# Designing a minibinder against a phage gp6-like head-tail connector protein

The target is the phage gp6-like head-tail connector protein from Sphingomonadales, possibly one domain of it.

Target sequence: MIRAVTPAPLVIGVAEAKQQLRIDHDDEDALLEGQLAAAQEWVEMFTSQVLTPRTLLFSAAGFPQLPEMIVLARAPVTGVTAISFTTAEGEEIDLLPGNWRWSEDAPELVRPAFGSPWPSAAAEAGSVRLRVSAGYDEGLAPRGLVTAVLMLAGHFFANREGSGAVPEQVKDLCRPFRRFSLGL

Starting binder, 64 residues: SEEEDEKEMQAWLAEIAKKYGLGKEAKKLEAEVSFNGDDDDGDEYSFYFTLDFEKDTVTPYKKR

The predicted pose of the binder on its target:
Amino acid sequence: MIRAVTPAPLVIGVAEAKQQLRIDHDDEDALLEGQLAAAQEWVEMFTSQVLTPRTLLFSAAGFPQLPEMIVLARAPVTGVTAISFTTAEGEEIDLLPGNWRWSEDAPELVRPAFGSPWPSAAAEAGSVRLRVSAGYDEGLAPRGLVTAVLMLAGHFFANREGSGAVPEQVKDLCRPFRRFSLGL
Amino acid sequence: SEEEDEKEMQAWLAEIAKKYGLGKEAKKLEAEVSFNGDDDDGDEYSFYFTLDFEKDTVTPYKKR
């Protein structure tokens, strides 16, 4: 399970979107803001990319065994700030930062400290929790994905009757950036 | 196509298994590789693979 625990900044703001979509009034700024957010959410879900900085919560039903690596199914991961778990007795424990390994060279991986296996957690959903910083810094998101967000928001803006179908052109822009999710 | 996606996932998984050193901890692993679908429901769909580190193979299979 992966969820954001901080709001997602827009990868493209209302003012810039209006310029690109040739909107010359302010009457629908709130609507467009919502459509930009919805478009960004779709692109992020389709690609498993995080287009703007935020904190994510990853949760699982225990620590992995063989292999003992946690795979973070989002990109780009910029840090792991906390890991906590619940024991079979219901005690919540925060790991010390020296109890896991993470590096920028393999940012999707979290491993236990050398010579120290993961502790035992309750065999239930949400018993292991990671707080992860993720997302591209301002101006660094792939331009094809920013274009996809803009194109999709423009589609929503032009088709307010709730078509819902994502144009194939948007999907084509996103496909080179799709991340696969690995489950072991 | 589904065939093209499976082949791409298979190649990706073989590369990732080496990068992550998965064979150091097991002789064989079962893996699920998935992504969100592009249909209206956005349903995630998956492909399943057996990684055999003794044979150095990644073999798709159907889970039913």

Structures and outcomes alike are computed, not measured: each verdict on binding is a prediction that rests on how a modelled interface scores.

## Glu8Ile with Glu25Met

Glu8 sits on the binder's helix 1 and Glu25 in the loop that follows it. What happens to the starting design when both acids give way to hydrophobic side chains, Glu8Ile and Glu25Met?

The pair is predicted to be deleterious, so the working design remains the starting one. Ile8 still packs against the target's Phe180, as Glu8 did. Glu25 packs against the target's Pro67 and hydrogen-bonds to the backbone of Glu68, whereas Met25 keeps no steady contact. That loss may explain the result, but the two replacements are not separated.

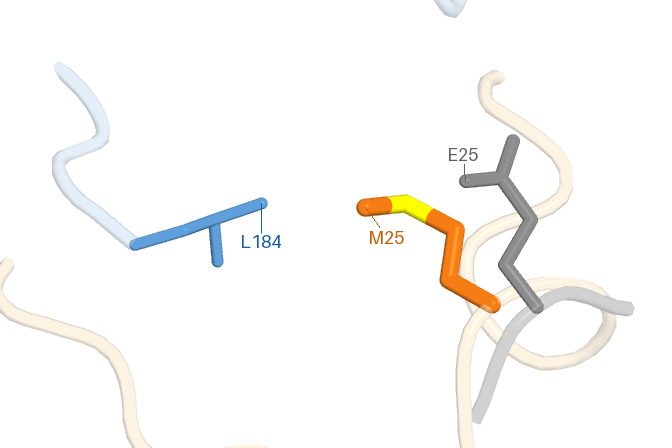
Close-up of Glu25Met, with the old side chain gray, the new one orange and the target's Leu184 blue; the old binder is laid onto the new pose. Here and below, any dashes link polar atoms that lie close in one sampled model; the text goes by what most predictions agree on, which may be fewer bonds.

## Glu25Leu

Suppose Glu25 becomes leucine instead, with Glu8 left alone. How does this shorter, branched hydrophobic side chain fare?

It is predicted to be neutral, and the working design is unchanged. Leu25 keeps the packing on the target's Pro67 but gives up the hydrogen bond to the Glu68 backbone. Elsewhere, binder residues Asp5 and Glu8 gain salt bridges with the target's Arg178, while Leu29 loses Pro67 and Asn36 loses its backbone hydrogen bond to Arg178. These gains and losses plausibly offset one another.

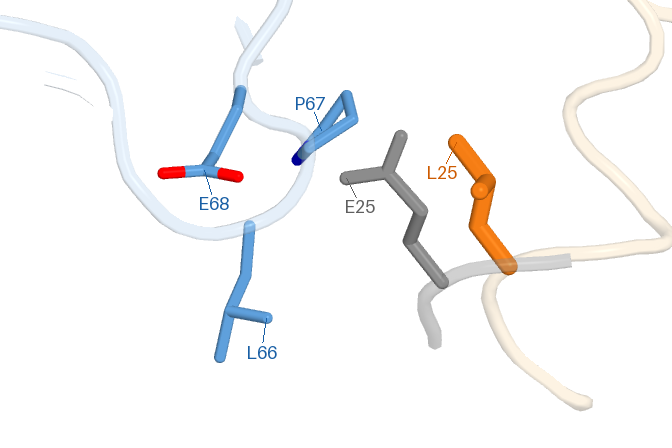
Close-up of Glu25Leu beside the target's Leu66, Pro67 and Glu68.

## Met9Ala

Met9 lies on helix 1, next to Glu8. What does cutting this long side chain back to a single methyl group do?

The prediction for this variant is again neutral, and Met9 stays in the working design. Both Met9 and Ala9 pack against the target's Phe180, so the smaller side chain seems to suffice there. Two contacts at the loop end of the interface disappear: Glu25 to the Glu68 backbone, and Leu29 to Pro67.

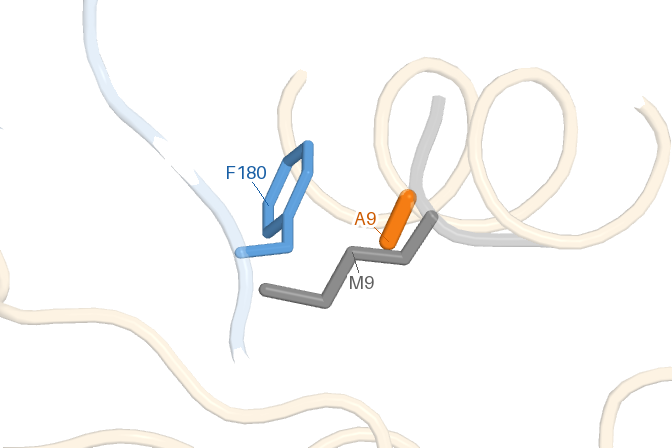
Close-up of Met9Ala beside the target's Phe180.

## Phe35Val

Phe35 is on strand 1 of the binder. Can a much smaller hydrophobic residue, valine, take its place?

Phe35Val is predicted to be beneficial, and it is carried forward into the working design. Val35 packs on the target's Arg178 and Phe180, just as Phe35 did, so the ring is apparently not needed to hold them. Asp5 also gains a salt bridge with Arg178, a pairing of opposite charges that may help. The same bridge appears in the neutral Glu25Leu variant, however, so it is unlikely to be the whole story.

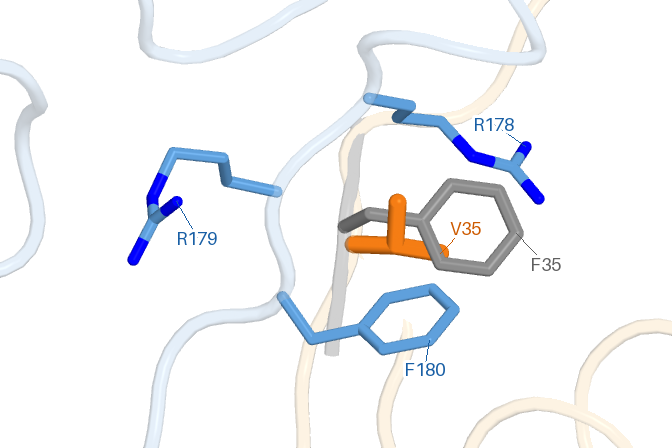
Close-up of Phe35Val beside the target's Arg178, Arg179 and Phe180.

## Ser34Ile

Next to Val35 on strand 1 is Ser34, small and polar. What if it becomes the larger, hydrophobic isoleucine?

This replacement is predicted to be deleterious, and Ser34 is kept. The contacts do not say why. The backbone-to-backbone hydrogen bond with the target's Ser181 survives, and the binder's Asp40 even gains a salt bridge with the target's Lys171.

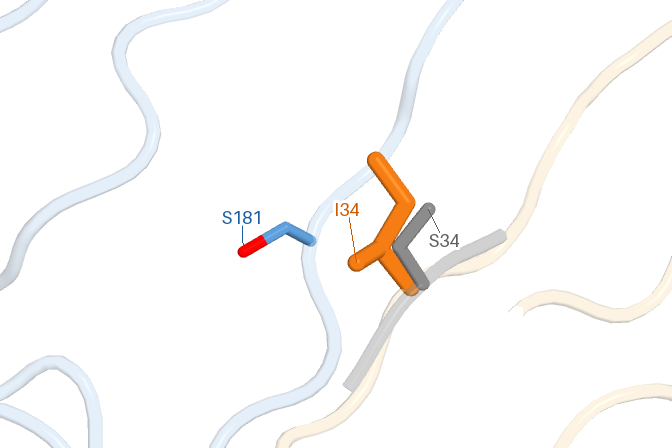
Close-up of Ser34Ile beside the target's Ser181.

## Val33Tyr with Asp39Glu

Val33 is on strand 1, and Asp39 is in the loop beyond it. How does the working design respond to Val33Tyr, which adds a large ring with a hydroxyl, made together with Asp39Glu, which only lengthens an acid?

The pair is predicted to be strongly deleterious, and neither replacement is kept. Val33 packs on the target's Phe180, while Asp39 makes only marginal contact with Lys171. The model cannot place the variant reliably, so its new contacts cannot be read. Tyrosine's bulk is the more drastic change and a reasonable suspect, though the pair does not prove it.

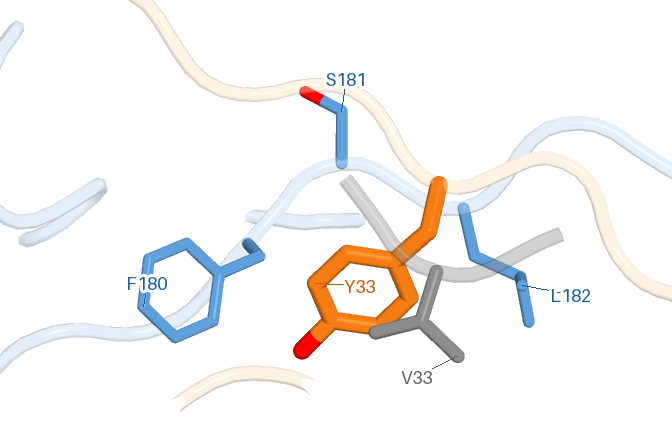
Close-up of Val33Tyr beside the target's Phe180, Ser181 and Leu182.

## Leu22Phe

Leu22 sits in the loop after helix 1. Does an aromatic ring serve better here than leucine's branched chain?

Phenylalanine is predicted to be neutral, so Leu22 stays. Leu22 packs on the target's Met69 and Leu184; Phe22 keeps both and adds Leu182, while Asn36 gains a hydrogen bond to the target's Ser48. Both side chains are hydrophobic and suit these hydrophobic neighbors, and the extra contacts bring no predicted gain.

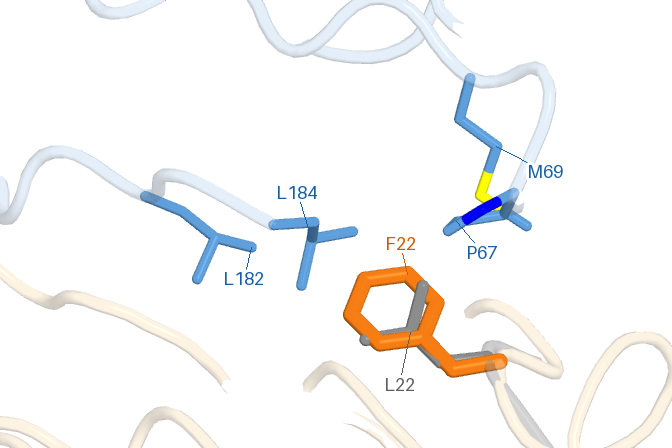
Close-up of Leu22Phe beside the target's Pro67, Met69, Leu182 and Leu184.

## Lys19Arg

Near the end of helix 1 is Lys19. What changes when one positively charged side chain replaces another?

The swap to arginine is predicted to be neutral, and the working design keeps its lysine. Lys19 only grazes the target's Asp105, and Arg19 has no steady contact at all. With so little at stake and the charge preserved, a flat result is unsurprising.

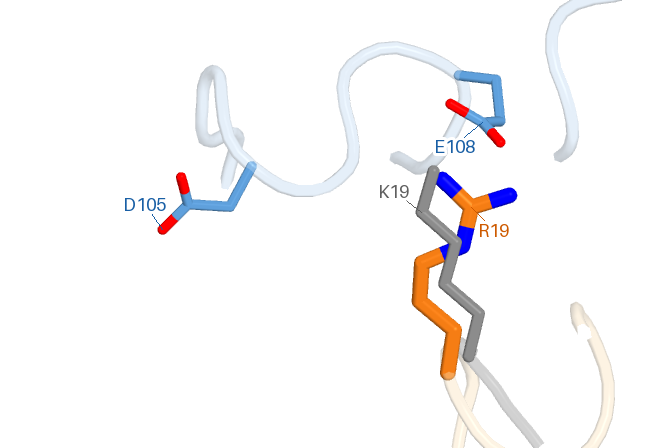
Close-up of Lys19Arg beside the target's Asp105 and Glu108.

## Ala31Thr

Ala31 is on strand 1, two residues before Val33. Is there use for a slightly larger side chain with a hydroxyl?

Threonine is predicted to be deleterious here, and Ala31 remains. The alanine lies lightly against the target's Leu182, Gly183 and Leu184, whereas Thr31 packs more firmly on Leu182. More contact is evidently not better in itself; a polar hydroxyl beside leucine may be a poor match.

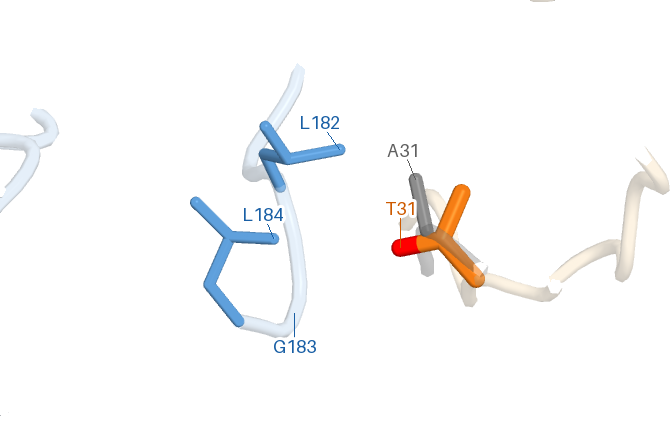
Close-up of Ala31Thr beside the target's Leu182, Gly183 and Leu184.

## Met9Ala with Glu25Phe

Met9Ala returns, now in the design carrying Phe35Val and alongside a new change in the loop, Glu25Phe. What does the combination do?

It is predicted to be beneficial, and both replacements join Phe35Val in the working design. Glu25 packs on the target's Pro67; Phe25 packs on Pro67 and Met69, a hydrophobic match. Ala9 now only brushes Phe180. Elsewhere, Glu8 gains a salt bridge with Arg175, Trp12 reaches Arg179 and Asn36 packs on Met45, though Val35 loses Arg178. Met9Ala alone was neutral in the starting design, which points towards Phe25, but Glu25Phe is not tested by itself.

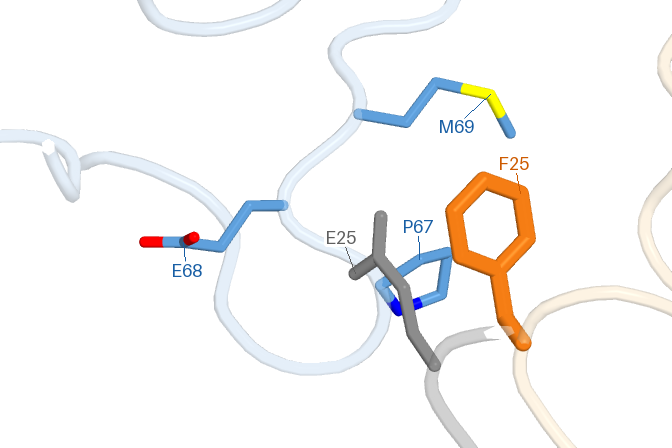
Close-up of Glu25Phe beside the target's Pro67, Glu68 and Met69.

## Phe25Leu

Does position 25 need the aromatic ring, or will leucine do in the updated working design?

Leucine is predicted to be neutral relative to phenylalanine, and Phe25 stays. Leu25 holds the target's Pro67 but not Met69, and the binder's Leu22 also loses Met69. Since the outcome barely moves, hydrophobic character against Pro67 may matter more than the ring.

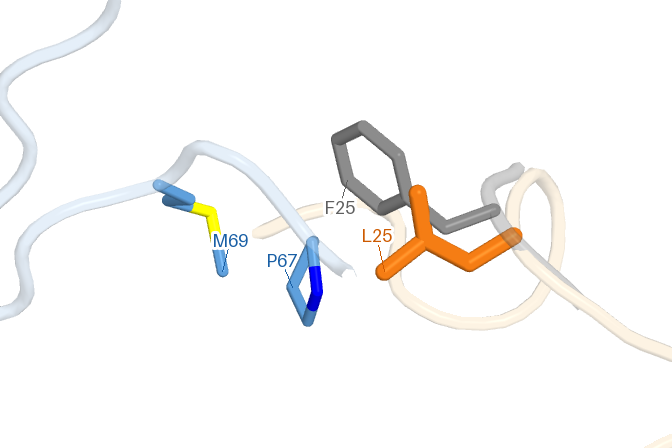
Close-up of Phe25Leu beside the target's Pro67 and Met69.

## Phe25Leu with Ala26Gly

What if the same Phe25Leu is joined by Ala26Gly, which strips the neighboring loop residue of its side chain?

Together they are predicted to be neutral, leaving the working design as it was. The contact changes match those of Phe25Leu alone: Pro67 is kept, and Met69 is lost by both residue 25 and Leu22. Neither Ala26 nor Gly26 steadily touches the target, which fits the lack of any further effect.

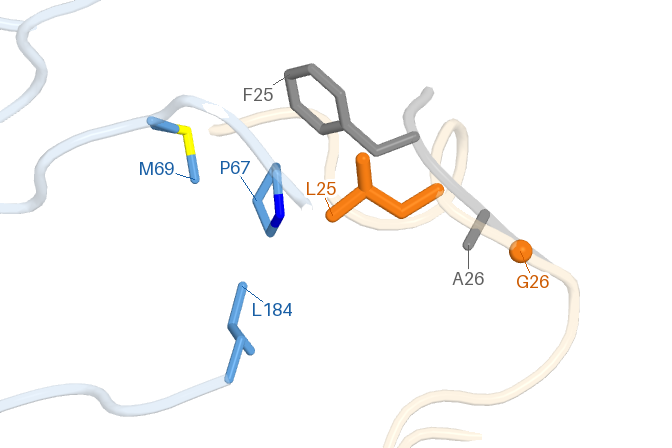
Close-up of Phe25Leu and Ala26Gly beside the target's Pro67, Met69 and Leu184.

## Trp12Tyr with Ser34Val

Trp12 is on helix 1, and Ser34 is on strand 1. How does the working design take a smaller aromatic at one and a hydrophobic residue at the other?

The two are predicted to be deleterious together, and both original residues stay. Tyr12 packs on the target's Arg179, Phe180 and Leu182, the same set as Trp12. Val34 keeps the backbone hydrogen bond with Ser181 and also packs on it, while Leu13 and Val33 gain Leu182. The contact list therefore does not explain the drop, nor does it say which replacement is responsible.

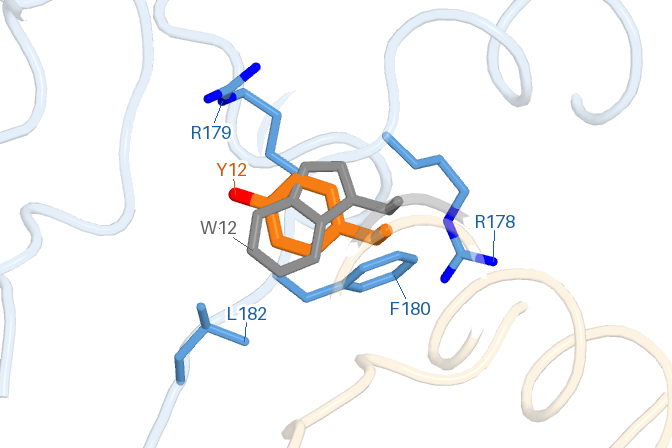
Close-up of Trp12Tyr beside the target's Arg178, Arg179, Phe180 and Leu182.

## Glu15Arg with Ser34Ile

Ser34Ile comes back in the updated design, paired with Glu15Arg, a charge reversal on helix 1. What is the result this time?

The pair is predicted to be neutral, and the working design is unchanged. Residue 15 has no steady target contact before or after. Ile34 keeps the backbone hydrogen bond with the target's Ser181 and packs on it; Leu22 gains Leu184, and Glu8 loses Phe180. Ser34Ile alone was deleterious in the earlier design, so either Arg15 or the changed surroundings could account for the difference.

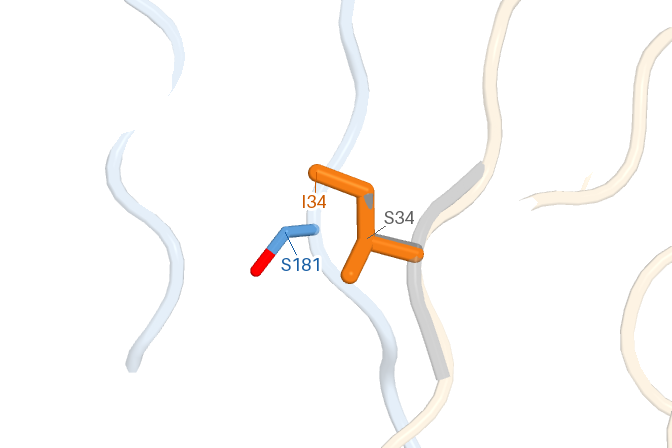
Close-up of Ser34Ile beside the target's Ser181.

## Trp12Tyr with Asn36Asp

Trp12Tyr also reappears, this time with Asn36Asp, which puts a negative charge on strand 1. What follows?

This variant is predicted to be strongly deleterious, and neither replacement is kept. Tyr12 again holds Trp12's three partners, and Asp36 still packs on the target's Met45. What goes is residue 36's backbone hydrogen bond to Arg178. That loss may contribute, but it also occurs in the neutral Glu25Leu variant, so it is not a full explanation, and the pair cannot be split.

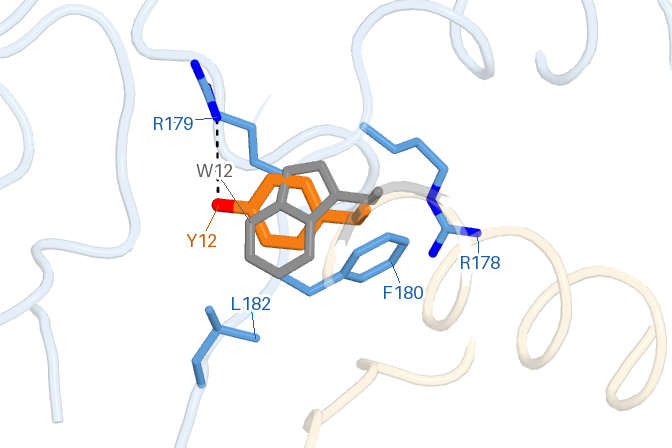
Close-up of Trp12Tyr beside the target's Arg178, Arg179, Phe180 and Leu182.

## The best design

The best design overall carries Met9Ala, Glu25Phe and Phe35Val. Against the starting design, this set is predicted to be strongly beneficial, and its modelled interface is confident.

Final binder: SEEEDEKEAQAWLAEIAKKYGLGKFAKKLEAEVSVNGDDDDGDEYSFYFTLDFEKDTVTPYKKR

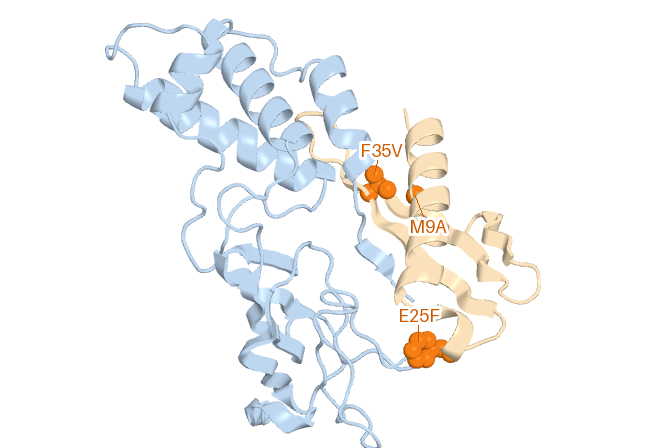
The whole final complex, with the target pale blue, the binder pale orange and the side chains that differ from the start shown as orange spheres.

## What this target wants from a binder

The predictions favor a hydrophobic loop against the target's Pro67 and Met69. Position 22 accepts leucine or phenylalanine, and position 25 does equally well with either in the final setting. Methionine at 25 is a doubtful choice, seen only alongside Glu8Ile.

On strand 1, they favor compact side chains facing Phe180 to Leu184: alanine at 31 rather than threonine, and valine at 35 rather than phenylalanine. Valine at 33 is the safer choice, though tyrosine was tried only in a pair. Serine at 34 is also safest, since larger hydrophobic residues there range from neutral to deleterious. The strand's backbone hydrogen bonds to Ser181 and Gly183 are worth preserving.

On helix 1, tryptophan at 12 is favored against Arg179, Phe180 and Leu182; both variants with tyrosine fall, each with a second change. Alanine is enough at 9. Asparagine at 36 is better kept than turned into aspartate, with the same caution about pairs.

Acids belong near the target's basic residues: in the final model Asp5 and Glu8 pair with Arg178, Glu8 also with Arg175, and Asp38 with Lys171. Positions 15, 19 and 26 have little steady contact in the variants tried, so changes there promise little. Above all, added contacts alone are a poor guide: several variants gain them without any predicted benefit.